# Shaping a minibinder against a Macrococcus HIT family protein

The starting design is an 85-residue minibinder with three helices. Its short first helix lies against the target's strands, its second runs along a target loop, and its third touches the near end of that loop. The target is a HIT family protein from Macrococcus. All the structures and binding effects described here are computed predictions, not laboratory measurements.

Target sequence: MCIFCDEIKPNQIIYETHHFKVVFDINPEQEGHILLISKKHYLNYLELPDEVVLDLIQLERKLIQILESDMNIFGISLIRNNGRVMDDGTHFHEHIIPRYESDGFWDEDPTNMVAFDFERFIALLNS

Starting design: SLELSMKEMFQNPEQSGGGGPAARYKRATRELIIAKRQLRKVQRKLRRAEPGSEEARRLEARAAELEERMEDLIERKLEVLEQAQ

This is the structural model for those sequences.
């Protein structure tokens, strides 16, 4: 079951593009926390066709202009949780989160740390 | 039943005044963010507490209370959108 396919009501939508619905996150991290939710049920960023990616990027730029320039908001975090860190029961979406000075957004105790294979990553990236 | 869109709530002068739907939605949003931050703090303390201890039980009860409050606040926000003014 996917809540974004089945449970987004039209009255929650504040803007739409050809490929995306824009809503406020009902359970936000900050006031103004926005979700960009794909209309189709994609489960990974890699599944997005090029025209959907372009639509997303244009939407992101529109929102940054409004939030940073027109509303003078301190900053914006754009977050795509991809892979197993995307919440179960959802589909492709991006968080647009207003930020403010010293808001503690990155203040967290790491509980699981896993070594990263830098050598393998660099070799793969350059292959 | 009558529904209030997010756009109407914030752009209609009759809806955006103090005490109106917009103010209620914003207040519930702020309270929800505070509760979420409190819950994270409690959960961090619980991870460090000895399982089964009195402290762990108090923290578990507090987490359940905060979770219930968060659910109530989310419901209030959704209910604001369902009211006509």
């Amino acid at each position: 079951m996917c809540i974004f396919c089945d449970e987004i009501k039209p009255n929650q939508i504040i803007y739409e593009t050809h490929h995306f619905k824009v809503v406020f996150d009902i359970n936000p991290e900050q006031e103004g926390h926005i979700l960009l939710i794909s209309k189709k049920h994609y489960l990974n960023y890699l599944e997005l066709p090029d025209e959907v990616v372009l639509d997303l990027i244009q939407l992101e730029r529109k929102l940054i202009q409004i939030l940073e320039s027109d509303m003078n908001i301190f900053g914006i975090s754009l977050i795509r949780n991809n892979g197993r860190v995307m919440d179960d029961g959802t589909h492709f979406h991006e968080h647009i989160i207003p930020r403010y000075e010293s808001d503690g957004f990155w203040d967290e105790d790491p509980t699981n740390m896993v070594a990263f294979d830098f050598e393998r990553f660099i070799a793969l990236l350059n292959s | 039943s009558l529904e209030l869109s997010m756009k109407e709530m914030f752009q209609n002068p009759e809806q955006s005044g103090g005490g109106g739907p917009a103010a209620r939605y914003k207040r519930a949003t702020r309270e929800l963010i505070i509760a979420k931050r409190q819950l994270r703090k409690v959960q961090r303390k619980l991870r460090r507490a000895e399982p089964g201890s009195e402290e762990a039980r108090r923290l578990e009860a507090r987490a359940a209370e905060l979770e219930e409050r968060m659910e109530d606040l989310i419901e209030r926000k959704l209910e604001v959108l369902e009211q006509a003014q």

Each round adds mutations to the baseline, the best design so far, and is ranked against it. Target residues are marked as such, and all others belong to the binder.

## The target's strands and central loop

Round 1. What does K7M/Y25F/K77L do? K7, in helix 1, rests on target I14, and Y25, in helix 2, grazes target F24 and I26. K77, in helix 3, packs against target I26 and hydrogen-bonds to its backbone.

Prediction: The variant ranks worse. F25 settles against target F24, but M7 finds no steady partner, and L77 keeps only the packing. Leucine's side chain cannot donate a hydrogen bond, which may be part of the cost.

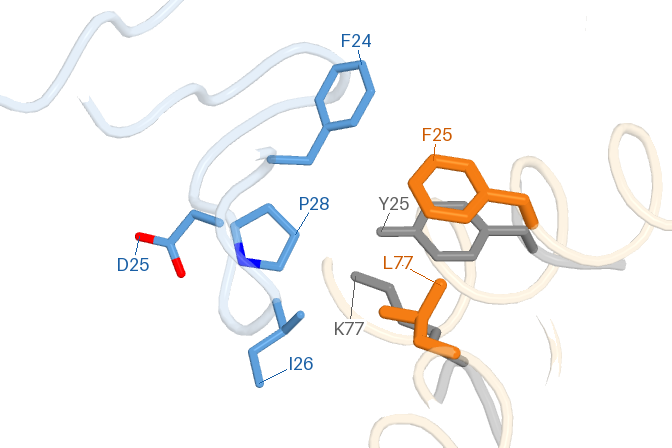
K77L and Y25F near target F24, D25, I26 and P28, with old side chains gray, new ones orange and target residues blue. In every panel, a dashed line is a polar contact in that particular model; the discussion ignores those that don't recur across predictions.

Round 2. How does R37Y/L81Y fare? R37, in helix 2, hydrogen-bonds to target Q30, while L81, in helix 3, brushes target N11 and Q12.

Prediction: It ranks about the same, so the baseline stays. Y37 bonds to the backbone of target E29, and Y81 packs on target N11 and Q12, adding a backbone hydrogen bond. I74 leaves target I26, so gains and losses may cancel.

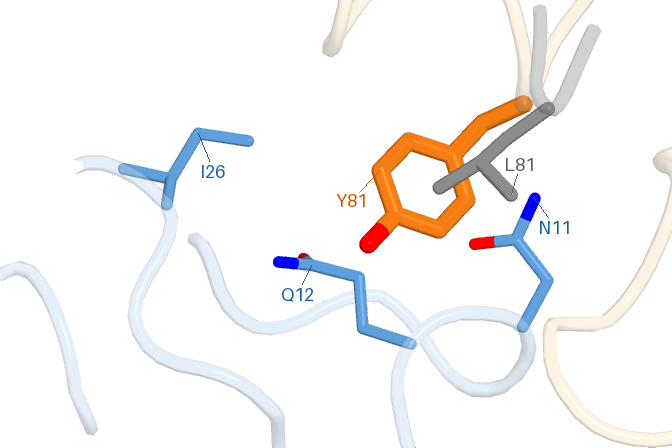
L81Y beside target N11, Q12 and I26.

Round 3. What about M6F/K36R? M6, in helix 1, pairs backbones with target N11 and nestles against target Q12, I14 and F24. K36, in helix 2, hydrogen-bonds to target N27 and the backbone of target P28, and forms a salt bridge with target E29.

Prediction: This pair ranks worse. Both larger side chains keep the old partners, so the contacts don't explain the decline.

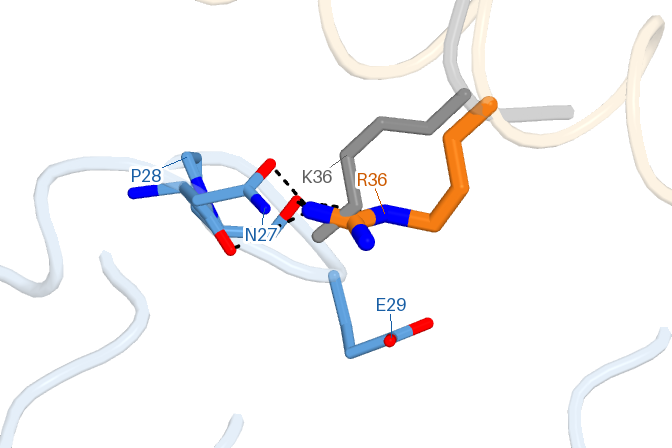
K36R beside target N27, P28 and E29.

Round 4. Where does M6F/Y25L/L32I land? Alongside M6 and Y25, it changes L32 in helix 2, which skims target I26, N27 and P28.

Prediction: It ranks far worse. F6 loses target Q12, L25 has no steady contact, and I32 still only skims the loop. A rigid ring may fit position 6 less well than flexible methionine, though neither round tests M6F alone.

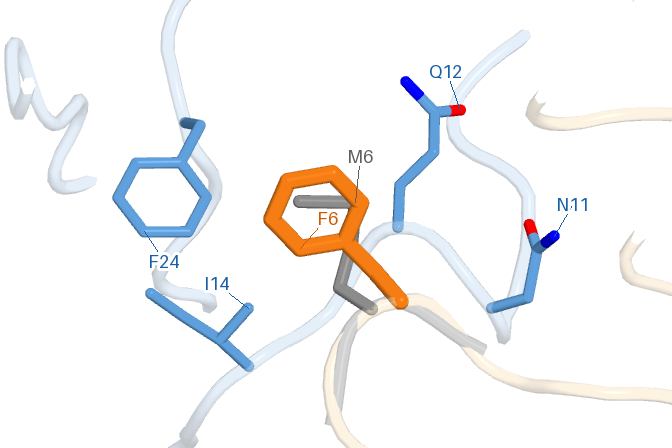
M6F among target N11, Q12, I14 and F24.

## The binder's two ends

Round 5. What comes of K7I/E82D? K7 lies on target I14, and E82, in helix 3, forms a salt bridge with target K9.

Prediction: The design ranks better and becomes the baseline. Both partners are unchanged. Compact, nonpolar isoleucine plausibly suits target I14 better than lysine or the flexible methionine of round 1, but the shorter acid at 82 could also contribute.

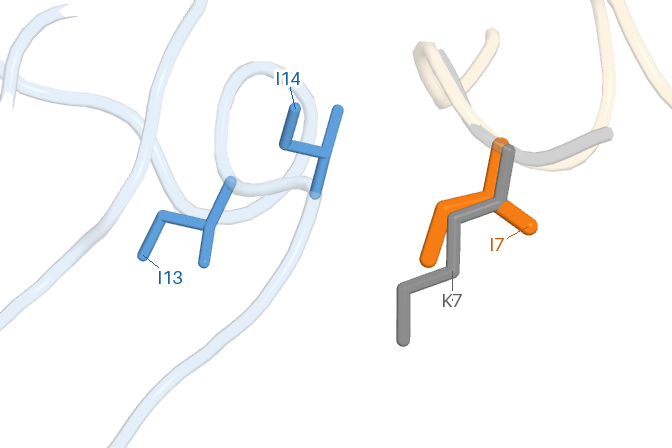
K7I beside target I13 and I14.

Round 6. What happens with L2G/L4I/G17K? All three sit in loops. L2 and G17 have no steady target contact, and L4 hydrogen-bonds through its backbone to target N11.

Prediction: This ranks better, and all three mutations carry forward. The mutated positions gain no contacts, but I7 now reaches target I122, and F10 packs on target F118 and E119. The loop changes may help helix 1 settle against this stretch of the target's C-terminal helix, which we will call the helix patch.

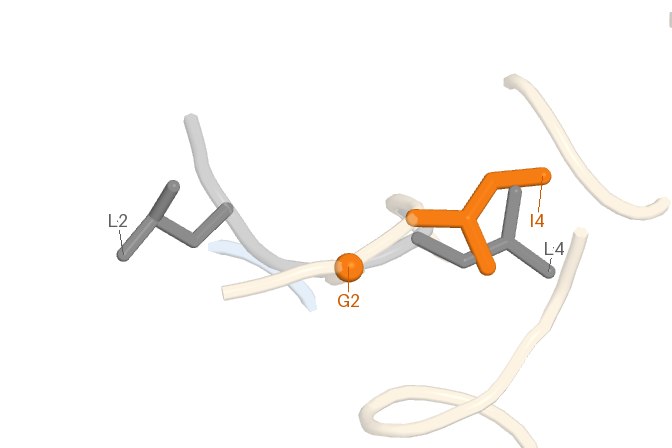
L4I and L2G, with the old binder laid onto the new pose and no target residue close enough to draw.

Round 7. How does S5E/R40E compare? S5, just before helix 1, leans on target N11. R40, in helix 2, makes a salt bridge with target E29.

Prediction: It ranks far worse, and no reliable bound arrangement emerges. Glutamate at 40 would face another negative charge, so repulsion is a likely cause, although S5E may share responsibility.

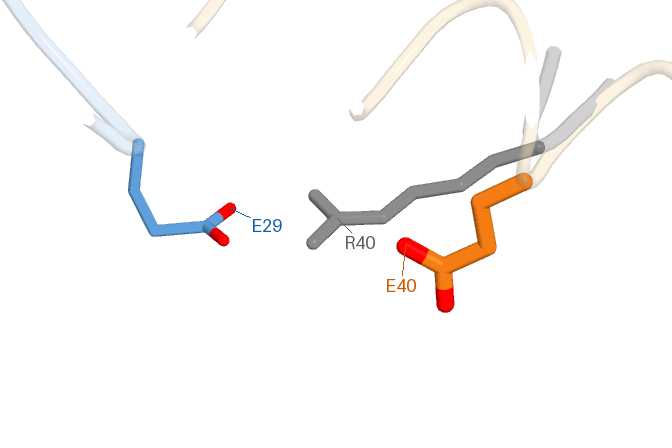
R40E near target E29, with the variant laid onto the earlier design's pose.

Round 8. What follows from E3Y/L32I? E3, in the opening loop, grazes target N11, and L32 now packs against target N27.

Prediction: The result ranks far worse. Y3 gains packing on target N11 and I32 keeps target N27, but the helix patch contacts from round 6 vanish. Isoleucine, branched close to the backbone, may sit awkwardly in helix 2, which would also fit round 4.

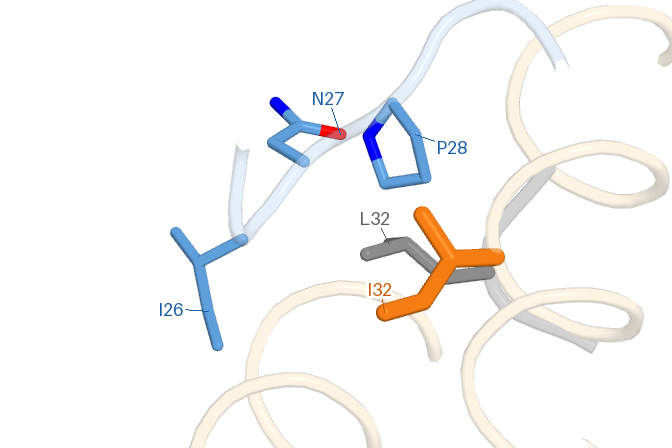
L32I beside target I26, N27 and P28.

## Side chains along the central loop

Round 9. What is the effect of M6H/I33W? M6 sits on target Q12, I14 and F24. I33, in helix 2, spans target P28 through E31 and reaches target M113.

Prediction: The pair ranks far worse. H6 and W33 each add a hydrogen bond to the target's backbone, but W33 packs only on target Q30, and the patch contacts go. Tryptophan is probably too bulky for isoleucine's niche.

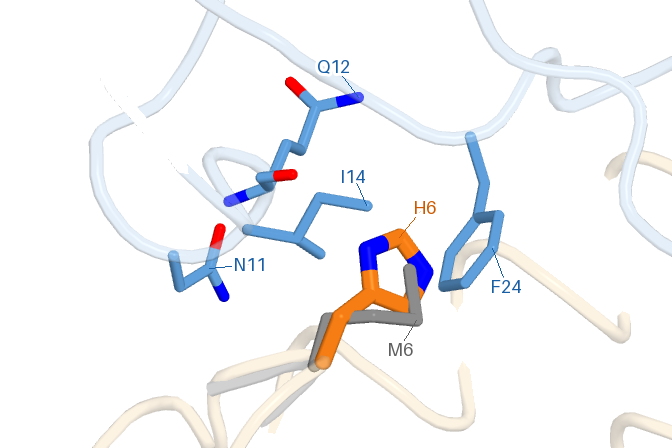
M6H among target N11, Q12, I14 and F24.

Round 10. How does E3G/L32A/K77N turn out? E3 lightly touches target N11, L32 rests on target N27, and K77 holds the backbone of target I26.

Prediction: It ranks far worse. None of the smaller replacements keeps a steady contact, and the patch contacts are lost. Asparagine can donate a hydrogen bond but is presumably too short to reach from position 77.

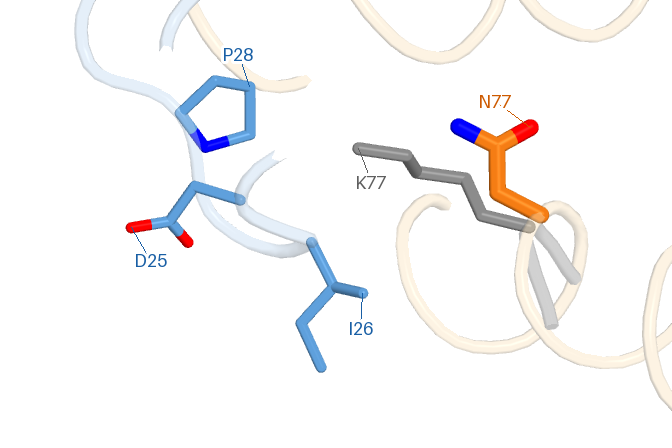
K77N near target D25, I26 and P28.

Round 11. What does I4L/I7K/V42A do? I4 bonds through its backbone to target N11, I7 bridges target I14 and I122, and V42, in helix 2, has no steady target partner.

Prediction: This partial return to the start ranks worse. L4 keeps the bond and A42 stays clear, while K7 retains target I14 but loses target I122. That supports isoleucine between these two nonpolar residues, without isolating its effect.

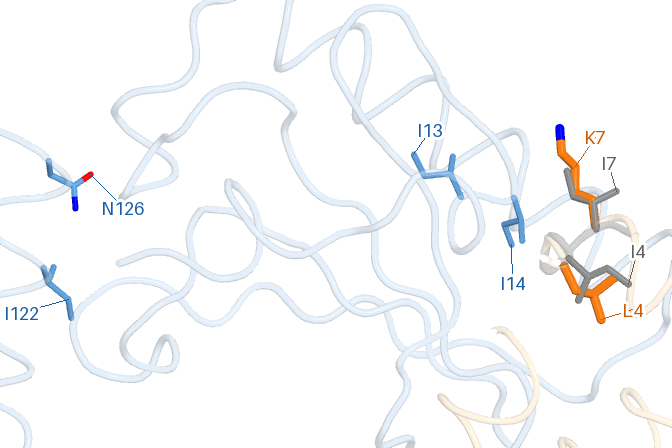
I7K and I4L near target I13, I14, I122 and N126.

## Helix 2 and the acidic loops

Round 12. Where does A22N/K36Y/R44K rank? All lie in helix 2. A22 brushes target E119, and K36 engages target N27, P28 and E29. R44 forms a salt bridge with target E108 and bonds to its backbone.

Prediction: It ranks far worse. N22 makes no steady contact, Y36 only grazes target E29, and K44 only grazes target D109. The patch contacts disappear too. Tyrosine lacks lysine's charged amine, and lysine may lack the reach of arginine.

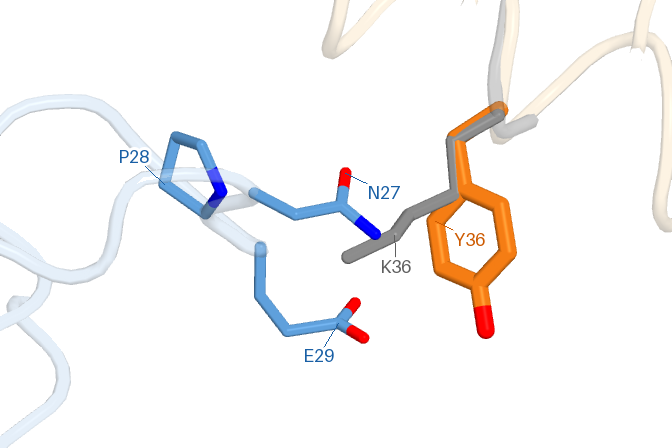
K36Y near target N27, P28 and E29.

Round 13. What about M6N/K36W/R44Y? M6 covers target Q12, I14 and F24, while K36 and R44 pair with target E29 and E108, respectively.

Prediction: The trio ranks far worse. N6 keeps its backbone pairing but packs only on target I14. W36 hydrogen-bonds to target E29 and Y44 rests on target E108, yet neutral rings cannot form salt bridges. Lost charge pairing and thinner packing probably both count.

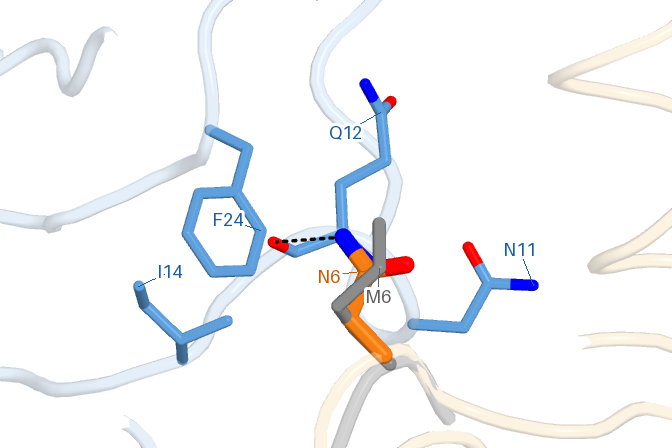
M6N among target N11, Q12, I14 and F24.

Round 14. Does K17P/E71R shift the ranking? Neither K17, in the loop after helix 1, nor E71, in helix 3, steadily touches the target.

Prediction: The design ranks worse. The new residues also stay clear. R37, R47 and R48 pick up target contacts while the patch contacts drop away. Proline may constrain the loop and reposition helix 1, though that is speculative.

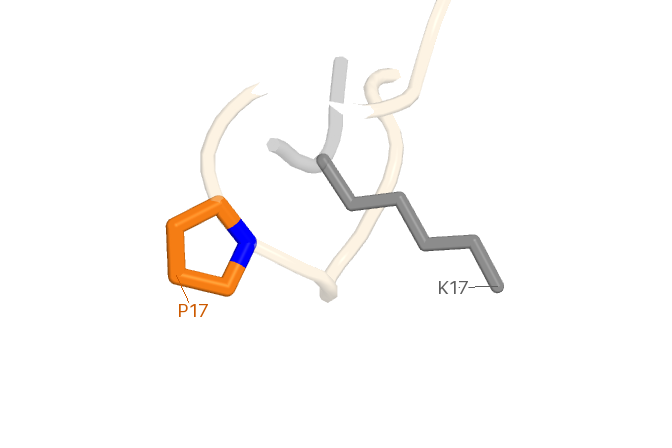
K17P, with the old binder laid onto the new pose and no target residue close enough to draw.

Round 15. How does S5Q/R40Y/R44D fare? S5 touches target N11, and R40 and R44 form salt bridges with target E29 and E108, respectively.

Prediction: It ranks worse. Q5 keeps its packing, Y40 holds target E29 by a hydrogen bond, and D44 has no steady partner. The acidic surface likely prefers the arginines. A neutral residue at 40 also avoids repulsion, perhaps explaining the smaller drop than in round 7.

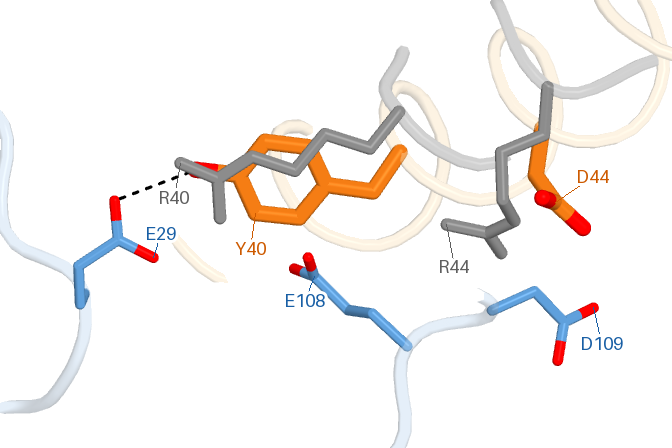
R44D and R40Y near target E29, E108 and D109.

## Around the target's C-terminal helix

Round 16. What comes of I4V/K26Q/I33L? I4 bonds to target N11. K26, in helix 2, lies on target F118 and forms a salt bridge with target E119, while I33 touches the central loop and target M113.

Prediction: These substitutions rank worse. V4 keeps its bond, but Q26 merely brushes target E31, and L33 loses target M113. The round 6 patch contacts go as well, suggesting that K26's charge may help hold that region.

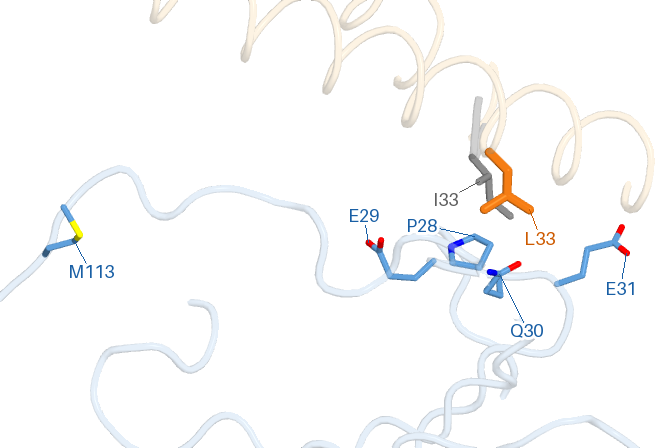
I33L beside target P28, E29, Q30, E31 and M113.

Round 17. What happens with F10R/K77I? F10, in helix 1, packs against target F118, E119 and I122. K77 hydrogen-bonds to the backbone of target I26.

Prediction: The variant ranks far worse and has no dependable pose. Arginine would put a charge against nonpolar target F118 and I122, and isoleucine cannot make K77's hydrogen bond. Either change could be responsible.

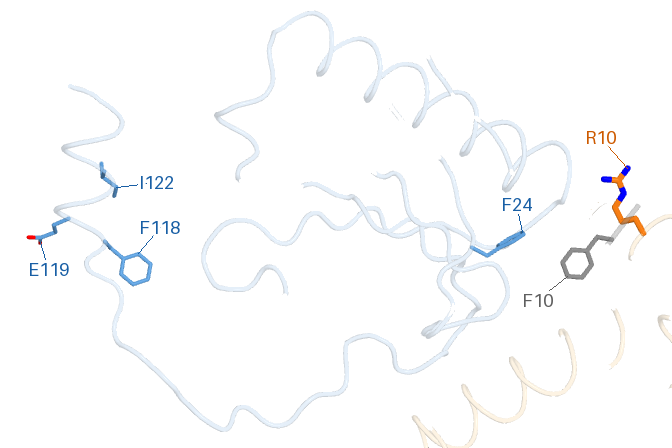
F10R near target F24, F118, E119 and I122.

Round 18. How does S5T/Q11M/S16E compare? S5 rests on target N11. Q11, in helix 1, bonds to the backbone of target E119 and packs on target I122 and A123. S16, in the following loop, grazes target E119.

Prediction: It ranks worse. T5 keeps its contact, but M11 and E16 have no steady partners, and the round 6 patch contacts are gone. Methionine lacks glutamine's hydrogen-bonding amide, and E16 may be repelled by target E119.

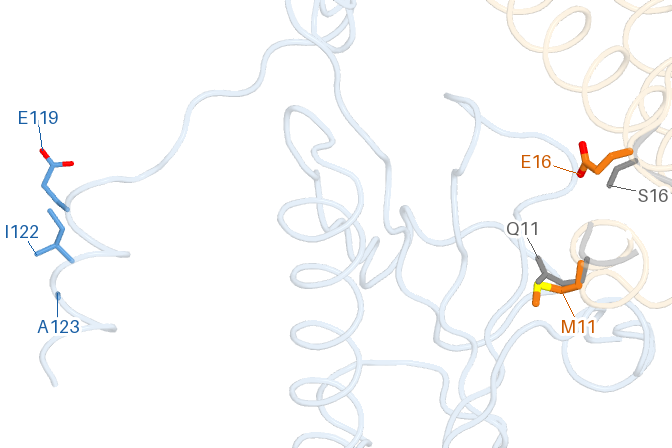
Q11M and S16E near target E119, I122 and A123.

Round 19. What does R27E/D72S/K77M do? R27, in helix 2, and D72, in helix 3, have no steady target contacts. K77 both packs on and bonds to target I26.

Prediction: The combination ranks worse. E27 and S72 stay clear, M77 keeps the packing without the bond, and the patch contacts are lost. As with the other replacements at 77, the missing long, amine-tipped side chain is a plausible cost.

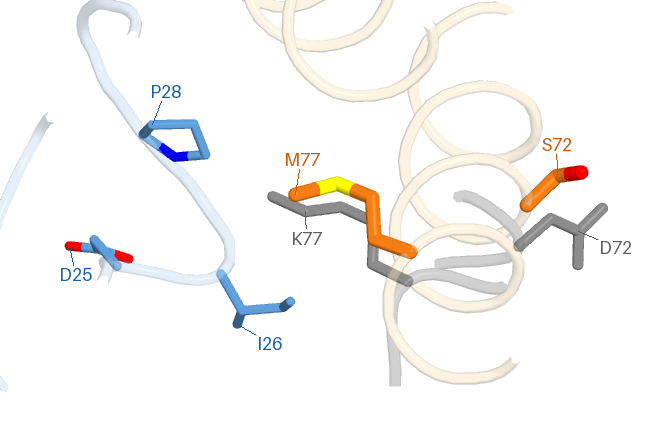
K77M and D72S, shown with target D25, I26 and P28.

## What this target wants

The best design overall is the round 6 baseline, carrying L2G/L4I/K7I/G17K/E82D. It ranks far better than the start in predicted binding, and its modelled interface is confident.

Final design: SGEISMIEMFQNPEQSKGGGPAARYKRATRELIIAKRQLRKVQRKLRRAEPGSEEARRLEARAAELEERMEDLIERKLEVLDQAQ

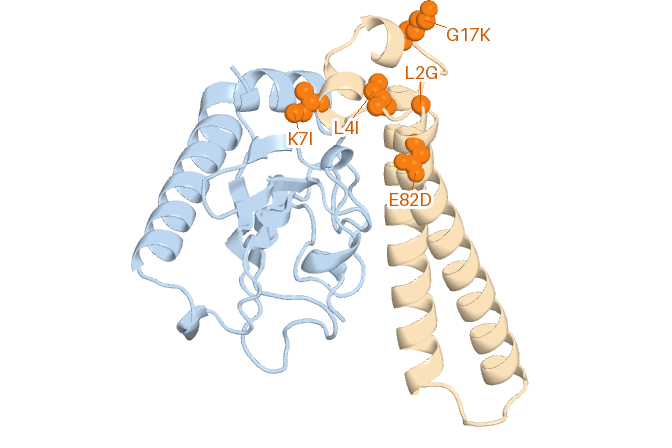
The final complex, with the target pale blue, the binder pale orange and side chains that differ from the start as orange spheres.

Since mutations always came in groups, preferences at single positions are inferences. On helix 1, the predictions favor nonpolar side chains: methionine at 6 against target Q12, I14 and F24, isoleucine at 7 between target I14 and I122, and phenylalanine at 10 against target F118 and I122. Glutamine at 11 and lysine at 26 add polar links to target E119, while the backbone at 4 and 6 holds target N11.

Along the loops, the predictions favor leucine at 32, isoleucine at 33, and long, positive side chains. Lysine at 36 meets target N27, P28 and E29, arginines at 40 and 44 meet target E29 and E108, and lysine at 77 reaches the backbone of target I26.

They disfavor rings at 6, 33 and 36, acids facing the acidic loops, and neutral replacements at 77. Even changes away from the interface need care, because many lower-ranked variants gain a contact somewhere while helix 1 loses its hold on the target's C-terminal helix.